The target was a DUF3806 domain-containing protein from the PVC group.

Target sequence: MNTPEQEPEELVVETAEGTVFSHTTEVEDFPQKVIPVNSAESVQFQSWEQNASEFLTAYAEPQSKNELIQYDEAFKAWQVSPVKQHSAQDVINLLGAYLGQRMVRDFDMEWVMVTDQYGQDYAVRHKSSELMTFPFSSVMKRIEDNEHEFIHGVYHVLKHELENGEFKQRTNSEQGGPPIP

Starting minibinder sequence: MAEPPKHAKLRIERLILEPNGRYRAEAEIDIDGRRHYVGVRLKSKGNYERAVELAKELAYEEYRADFVDLQFPV

Co-folded model of the target and the binder:
């Protein structure tokens, strides 16, 4: 009896560089709704970014001259500290805003609120493409999973893709692809 | 006639540098009404960019995408 399979499809591929595995499900189409943040939100994110330097000072004497690595070191120190001076929400706000504001300045991106099947979350989106990232959720996920050493990496993957990637053209109200300098 | 182009939505959900120095990515590839949850784990040499490139290669080669729309909810 052959009926539509409900079991997930699985795939394991060995390559010279590593292992890829996957697990497949059906998905409903739920278009993302993307709205620019308002001025009050923008001011709040800028305030959190400005206050993030105090987090850096509180948790590590940085040895690196790379500020992204300094924040990775401070985040690790905060996670392992037996006495935490900042709540998890404080860390999400400060480091998420730092990372997002860095991307806004460095990569011609803007803050947006995104609504989709997973709920609402703030993101930074490239002004001329569909590329976006969710800096607050990125920090939150690492707190939940007790992981660290991601801030430098996330920044540089995005930089690499903006410099070298191909981009879907956005609609008439949005420009597609990177602008030509 | 040629088949119509296929767009995949590729979301890089997580980028991880493990304590042993191995780079790993977790991603979702949405194409043809299906979602593929993908893990990529590099053996030794590499970086986050190579882990992302392997996920893109999977979309192109295994799932027959012609284009990939990237998001980094990492």
């Amino acid at each position: 009896m052959n009926t539509p399979e409900q079991e997930p499809e699985e795939l394991v591929v060995e390559t010279a560089e590593g292992t890829v595995f996957s697990h497949t499900t059906e998905v409903e189409d739920f278009p993302q709704k993307v709205i620019p943040v308002n001025s009050a939100e923008s001011v709040q994110f800028q305030s959190w970014e400005q206050n993030a330097s105090e987090f850096l000072t509180a948790y590590a004497e940085p040895q690196s001259k790379n500020e992204l690595i300094q924040y990775d070191e401070a985040f690790k120190a905060w996670q392992v500290s037996p006495v935490k001076q900042h709540s998890a929400q404080d860390v999400i706000n400060l480091l998420g805003a730092y990372l997002g504001q860095r991307m806004v300045r460095d990569f011609d991106m803007e803050w947006v609120m995104v609504t989709d099947q997973y709920g609402q979350d703030y993101a930074v989106r490239h002004k001329s493409s569909e590329l976006m990232t969710f800096p607050f959720s990125s920090v939150m996920k690492r707190i939940e999973d007790n992981e660290h050493e991601f801030i430098h990496g996330v920044y540089h993957v995005l930089k690499h893709e903006l410099e070298n990637g191909e981009f879907k053209q956005r609609t008439n109200s949005e420009q597609g692809g990177p602008p030509i300098p | 006639m040629a088949e119509p182009p296929k767009h995949a939505k590729l979301r890089i959900e997580r980028l991880i540098l493990e304590p042993n120095g191995r780079y790993r990515a977790e991603a979702e590839i949405d194409i043809d009404g299906r979602r593929h949850y993908v893990g990529v784990r590099l053996k030794s040499k590499g970086n986050y960019e190579r882990a992302v490139e392997l996920a893109k290669e999977l979309a192109y080669e295994e799932y027959r995408a012609d284009f990939v729309d990237l998001q980094f909810p990492v």

All structures and outcomes reported here were computed with a structural model and remain plausible but untested predictions.

The first mutant carried L42F, in strand 3 of the binder, and predicted affinity fell. Leucine had rested against target E17, whereas the phenylalanine mutant could not be placed reliably on the target. The ring may have been too bulky for this site. The starting sequence remained the working design.

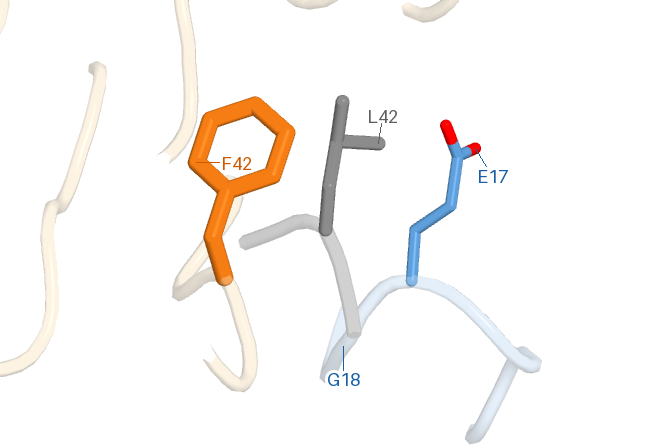
L42F near target E17 and G18, with the old side chain in gray, the new one in orange and target residues in blue. Throughout, dashed lines are the polar contacts of just the one model drawn; the text follows the consensus of the predictions, so the two can differ.

Combining L42F with K43R in the adjoining loop and V52T in helix 1 was computed to be unfavorable. Binder K43 had hydrogen-bonded to the backbone of target T15 and E17, while V52 had only grazed target V157 and E161. No dependable binding mode emerged. Since L42F was detrimental alone, the effects of the other swaps remained unclear.

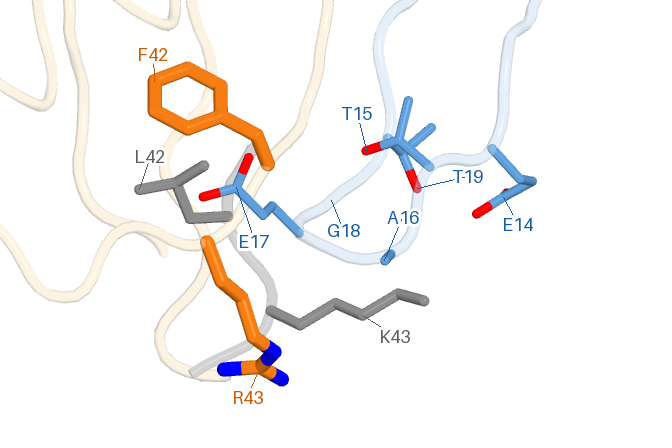
K43R and L42F overlaid on the earlier design's pose, beside target residues E14 to T19.

E49D, in helix 1, left predicted affinity about the same and was not kept. The shorter aspartate preserved the negative charge and the packing against target H160, and also met target V157. Elsewhere, binder D69 came into contact with target E130, without a net benefit.

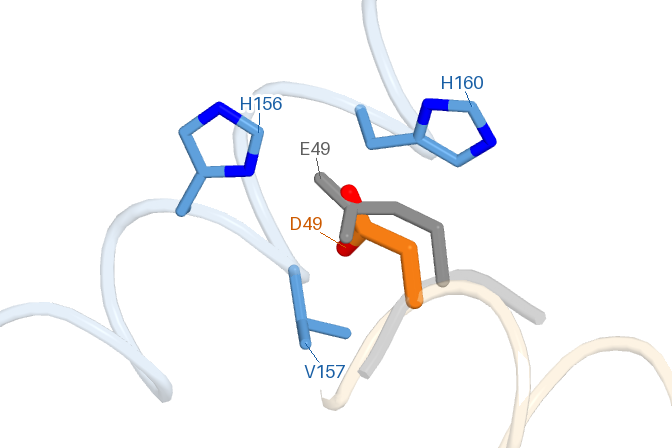
E49D with target H156, V157 and H160.

The strand 1 swap L15E was predicted to destabilize the complex. The leucine backbone had hydrogen-bonded to target R142, but the mutant's placement was too uncertain to show what changed. Glutamate offers the same backbone groups, so the cost may have come from replacing a hydrophobic side chain with a charged one.

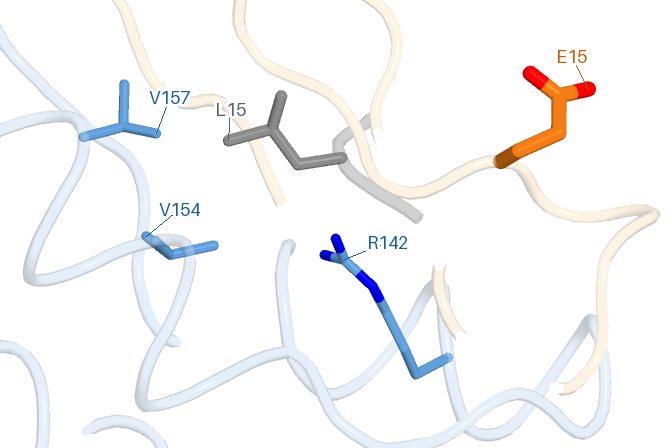
L15E superimposed on the earlier design's pose, with target R142, V154 and V157.

With Y37N, in strand 3, predicted affinity rose. Both residues paired with target H23 through the main chain, but asparagine exchanged the tyrosine's packing for a side-chain hydrogen bond to the H23 backbone. A small polar group may have suited this strand edge, although the binder also lost contacts with target E147, E149 and K168. This mutant became the working design.

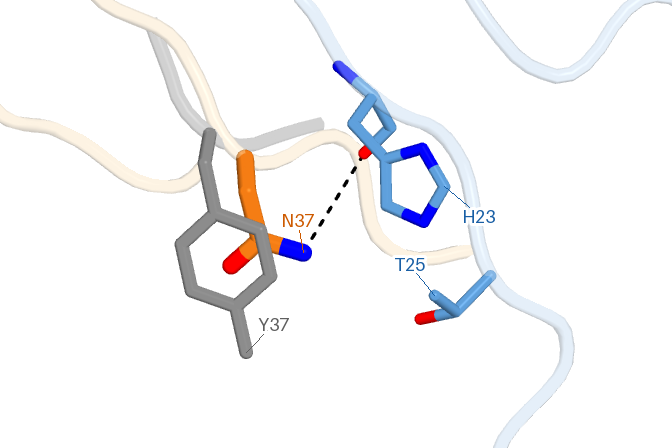
Y37N beside target H23 and T25.

At the neighboring position, H36Y was computed to be strongly unfavorable. Histidine had both hydrogen-bonded to and packed against target T24, and the mutant yielded no trustworthy complex. The longer tyrosine probably could not reproduce that close polar fit.

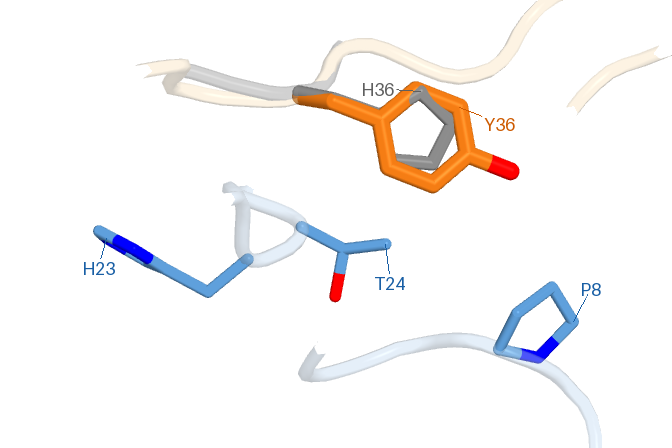
H36Y with target P8, H23 and T24.

K9R, in strand 1, was predicted to stabilize the complex and joined Y37N in the working design. Lysine had only skimmed target Q32, and arginine made similarly faint contact with Q32 and F30, which did little to explain the gain. The benefit may have been indirect, as binder F72 and V74 gained packing against target T133 and V154, respectively.

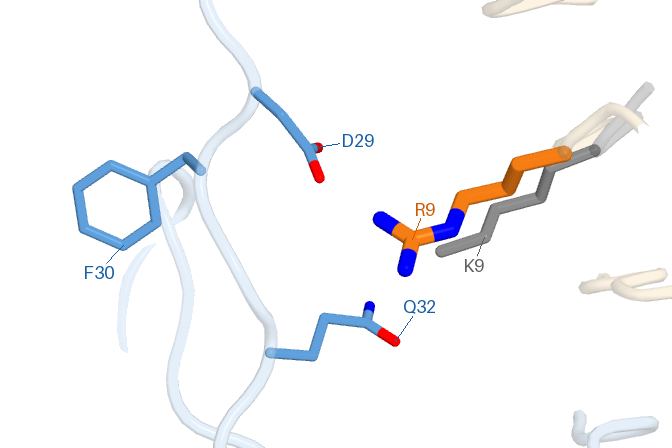
K9R near target D29, F30 and Q32.

The next mutant combined E53S in helix 1 with F67L and F72I in strand 4, and predicted affinity fell sharply. Serine removed a like-charge approach to target E161, and leucine gave up a marginal contact with target E166. Binder F72 had lain against target T133, V157, L158 and E161, whereas isoleucine packed only against L158 and lost the backbone pairing with target F134. Binder V74 also lost its hold on target R142 and V154. Removing the broad ring at position 72 was the likeliest cause, though it was not tested alone.

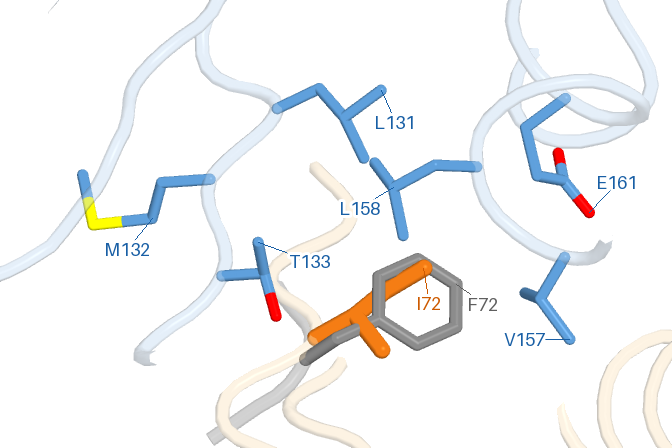
F72I among target L131, M132, T133, V157, L158 and E161.

Together, the loop swap G33D and the helix 1 swaps R50K and L58E were predicted to destabilize the complex severely. Binder G33 had paired with the backbone of target V27, R50 had formed a salt bridge with target E17, and L58 had covered target V20. The mutant's position was unresolved. Lost glycine flexibility, a weakened salt bridge or a charge beside the nonpolar valine could each have contributed.

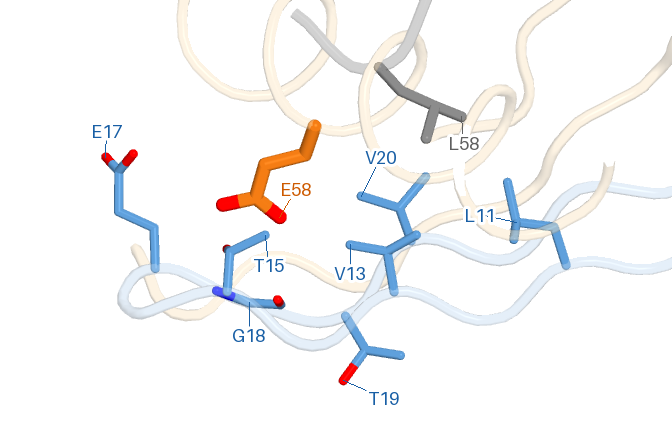
L58E overlaid on the earlier design's pose, with target residues including L11, V13 and V20.

R14Y in strand 1, with F67W and L70P in strand 4, was computed to be highly unfavorable. Binder R14 had formed salt bridges with target D145 and E147, F67 had lain at the fringe of the interface, and L70 had paired with the backbone of target M132. No reliable complex was obtained to separate the effects. However, tyrosine lacks arginine's charge and proline lacks a backbone amide hydrogen, so either swap could have disrupted these interactions.

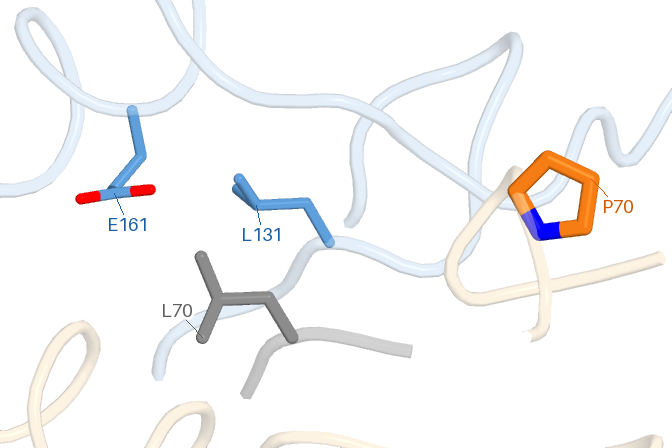
L70P superimposed on the earlier design's pose, beside target L131 and E161.

L58T, in helix 1, was computed to be neutral and was not adopted. Threonine maintained the contact with target V20, suggesting that a smaller uncharged side chain sufficed. Binder K43 gained packing against target A16, while binder V40 and E62 lost theirs against target V20 and L11, respectively.

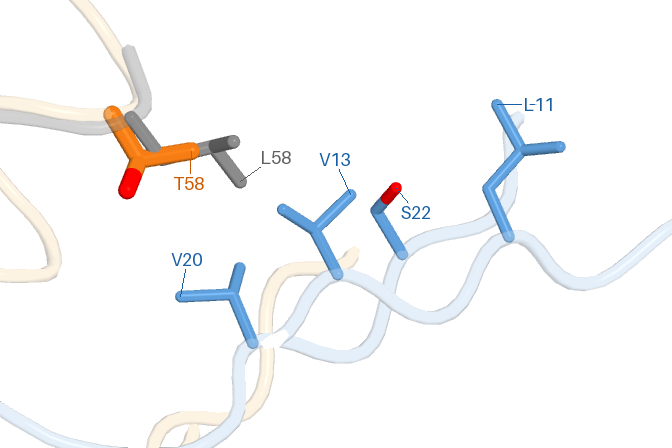
L58T with target L11, V13, V20 and S22.

Predicted affinity fell with L42H, in strand 3. In the working design, leucine only brushed target E17 and G18, whereas histidine packed against E17 and hydrogen-bonded to its backbone. These local gains did not explain the decline, although binder V74 lost contact with target V154. Taken with L42F, the result suggested that rings were poorly tolerated here.

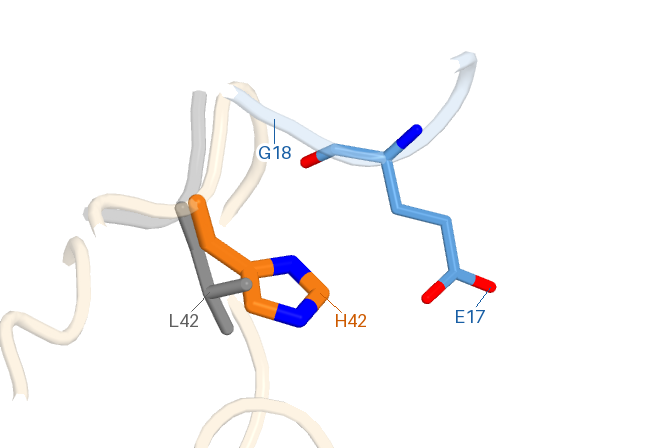
L42H beside target E17 and G18.

A mutant combining N37E in strand 3 with P73D and V74I in the C-terminal loop showed a large rise in predicted affinity and became the working design. Glutamate kept the main-chain pairing with target H23 but gave up asparagine's side-chain hydrogen bond. Aspartate retained proline's contacts with target F134 and K141, adding a hydrogen bond to target S137 and a salt bridge with K141. Isoleucine preserved the backbone bond to target R142 and extended the packing from target V154 to V157.

Elsewhere, binder K43 gained a salt bridge with target E14, and binder R11 and R41 settled against target F134 and F21, while binder E49 and F72 lost some packing. Better charge pairing and fuller hydrophobic contact at the C-terminus offered a plausible explanation, but no single swap could be credited.

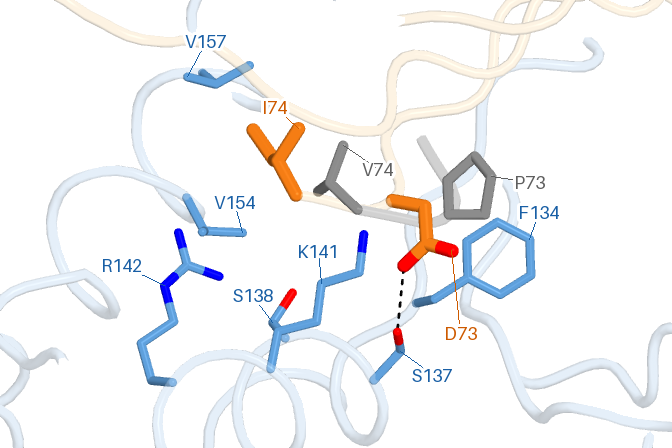
V74I and P73D with target F134, S137, S138, K141, R142, V154 and V157.

E53A, in helix 1, made no appreciable difference to predicted affinity, and glutamate was retained. Neither side chain held a persistent contact with the target. This tolerance suggested that E53S had contributed little to the earlier drop seen with F67L and F72I.

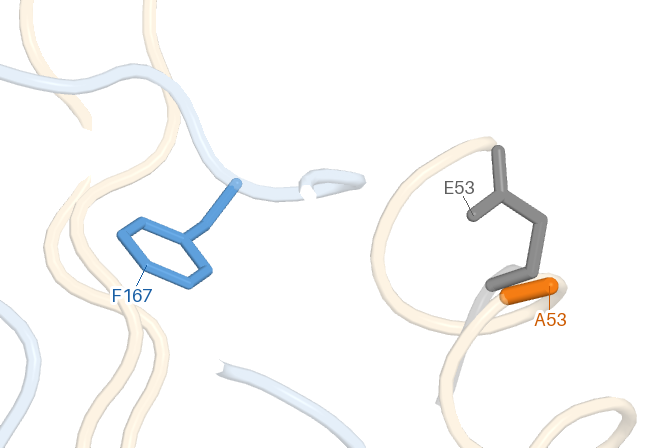
E53A with target F167.

The strand 1 reversion R9K was predicted neither to stabilize nor to destabilize the complex, so arginine stayed. Arginine now packed against target Q32, whereas lysine made only glancing contact with target Q32 and Q117. The salt bridge from binder R14 to target D145 and the packing of binder L54 against target G18 also disappeared. Arginine's earlier advantage thus appeared to depend on the surrounding sequence.

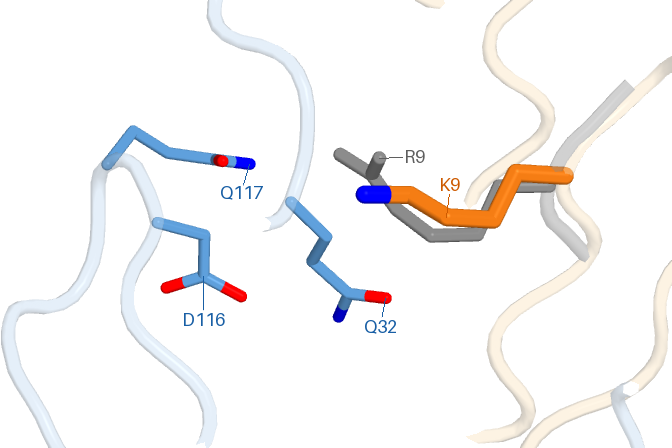
R9K near target Q32, D116 and Q117.

R34K, in strand 3, was computed to be roughly neutral and was not carried forward. Lysine still lay against target T24 but lost arginine's packing and salt bridge with target E26. Binder R11, R14 and R41 also lost contacts, suggesting that these interactions added little net stability in the model.

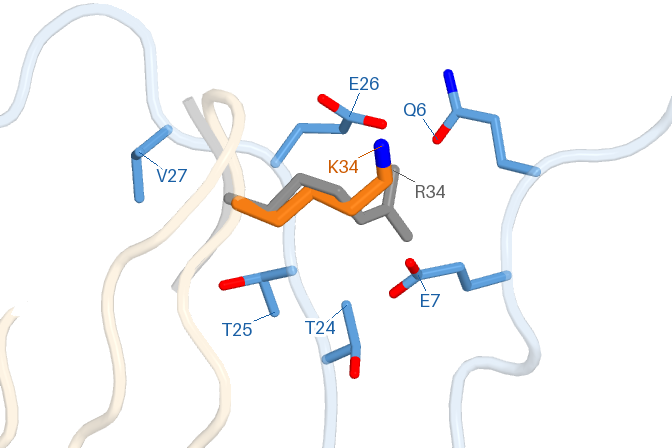
R34K with target Q6, E7 and T24 to V27.

The best design overall carried K9R, Y37E, P73D and V74I relative to the start, and its predicted affinity was far higher, with a confidently modelled interface.

Final sequence: MAEPPKHARLRIERLILEPNGRYRAEAEIDIDGRRHEVGVRLKSKGNYERAVELAKELAYEEYRADFVDLQFDI

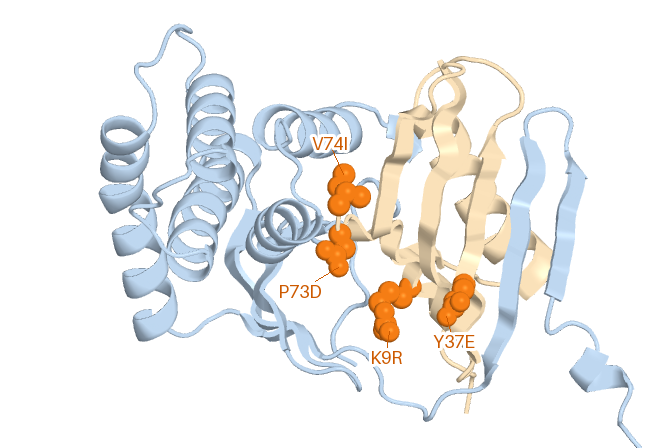
The whole final complex, with the target in pale blue, the binder in pale orange and side chains that differ from the start as orange spheres.

Overall, the predictions favored a binder that paired its backbone with two target strands: strand 3 along target T19 to T25, and strand 4 along target M132 to F134. In and beside strand 3, they favored histidine at 36 against target T24, a polar residue at 37, leucine at 42 and lysine at 43 near target E14. Toward the C-terminus, the preferred combination was an aromatic ring at 72 against target V157 and L158, an acid at 73 beside target K141, and a branched hydrophobic residue at 74 spanning target V154 and V157, although this evidence came from combined swaps.

Binder positions 34, 49, 53 and 58 tolerated the single swaps tried, and arginine at 9 was at least as favorable as lysine. The predictions argued against rings at 42, tyrosine at 36 and glutamate at 15. With less certainty, they also disfavored proline within strand 4, a charge at 58 facing target V20, and loss of the ring at 72.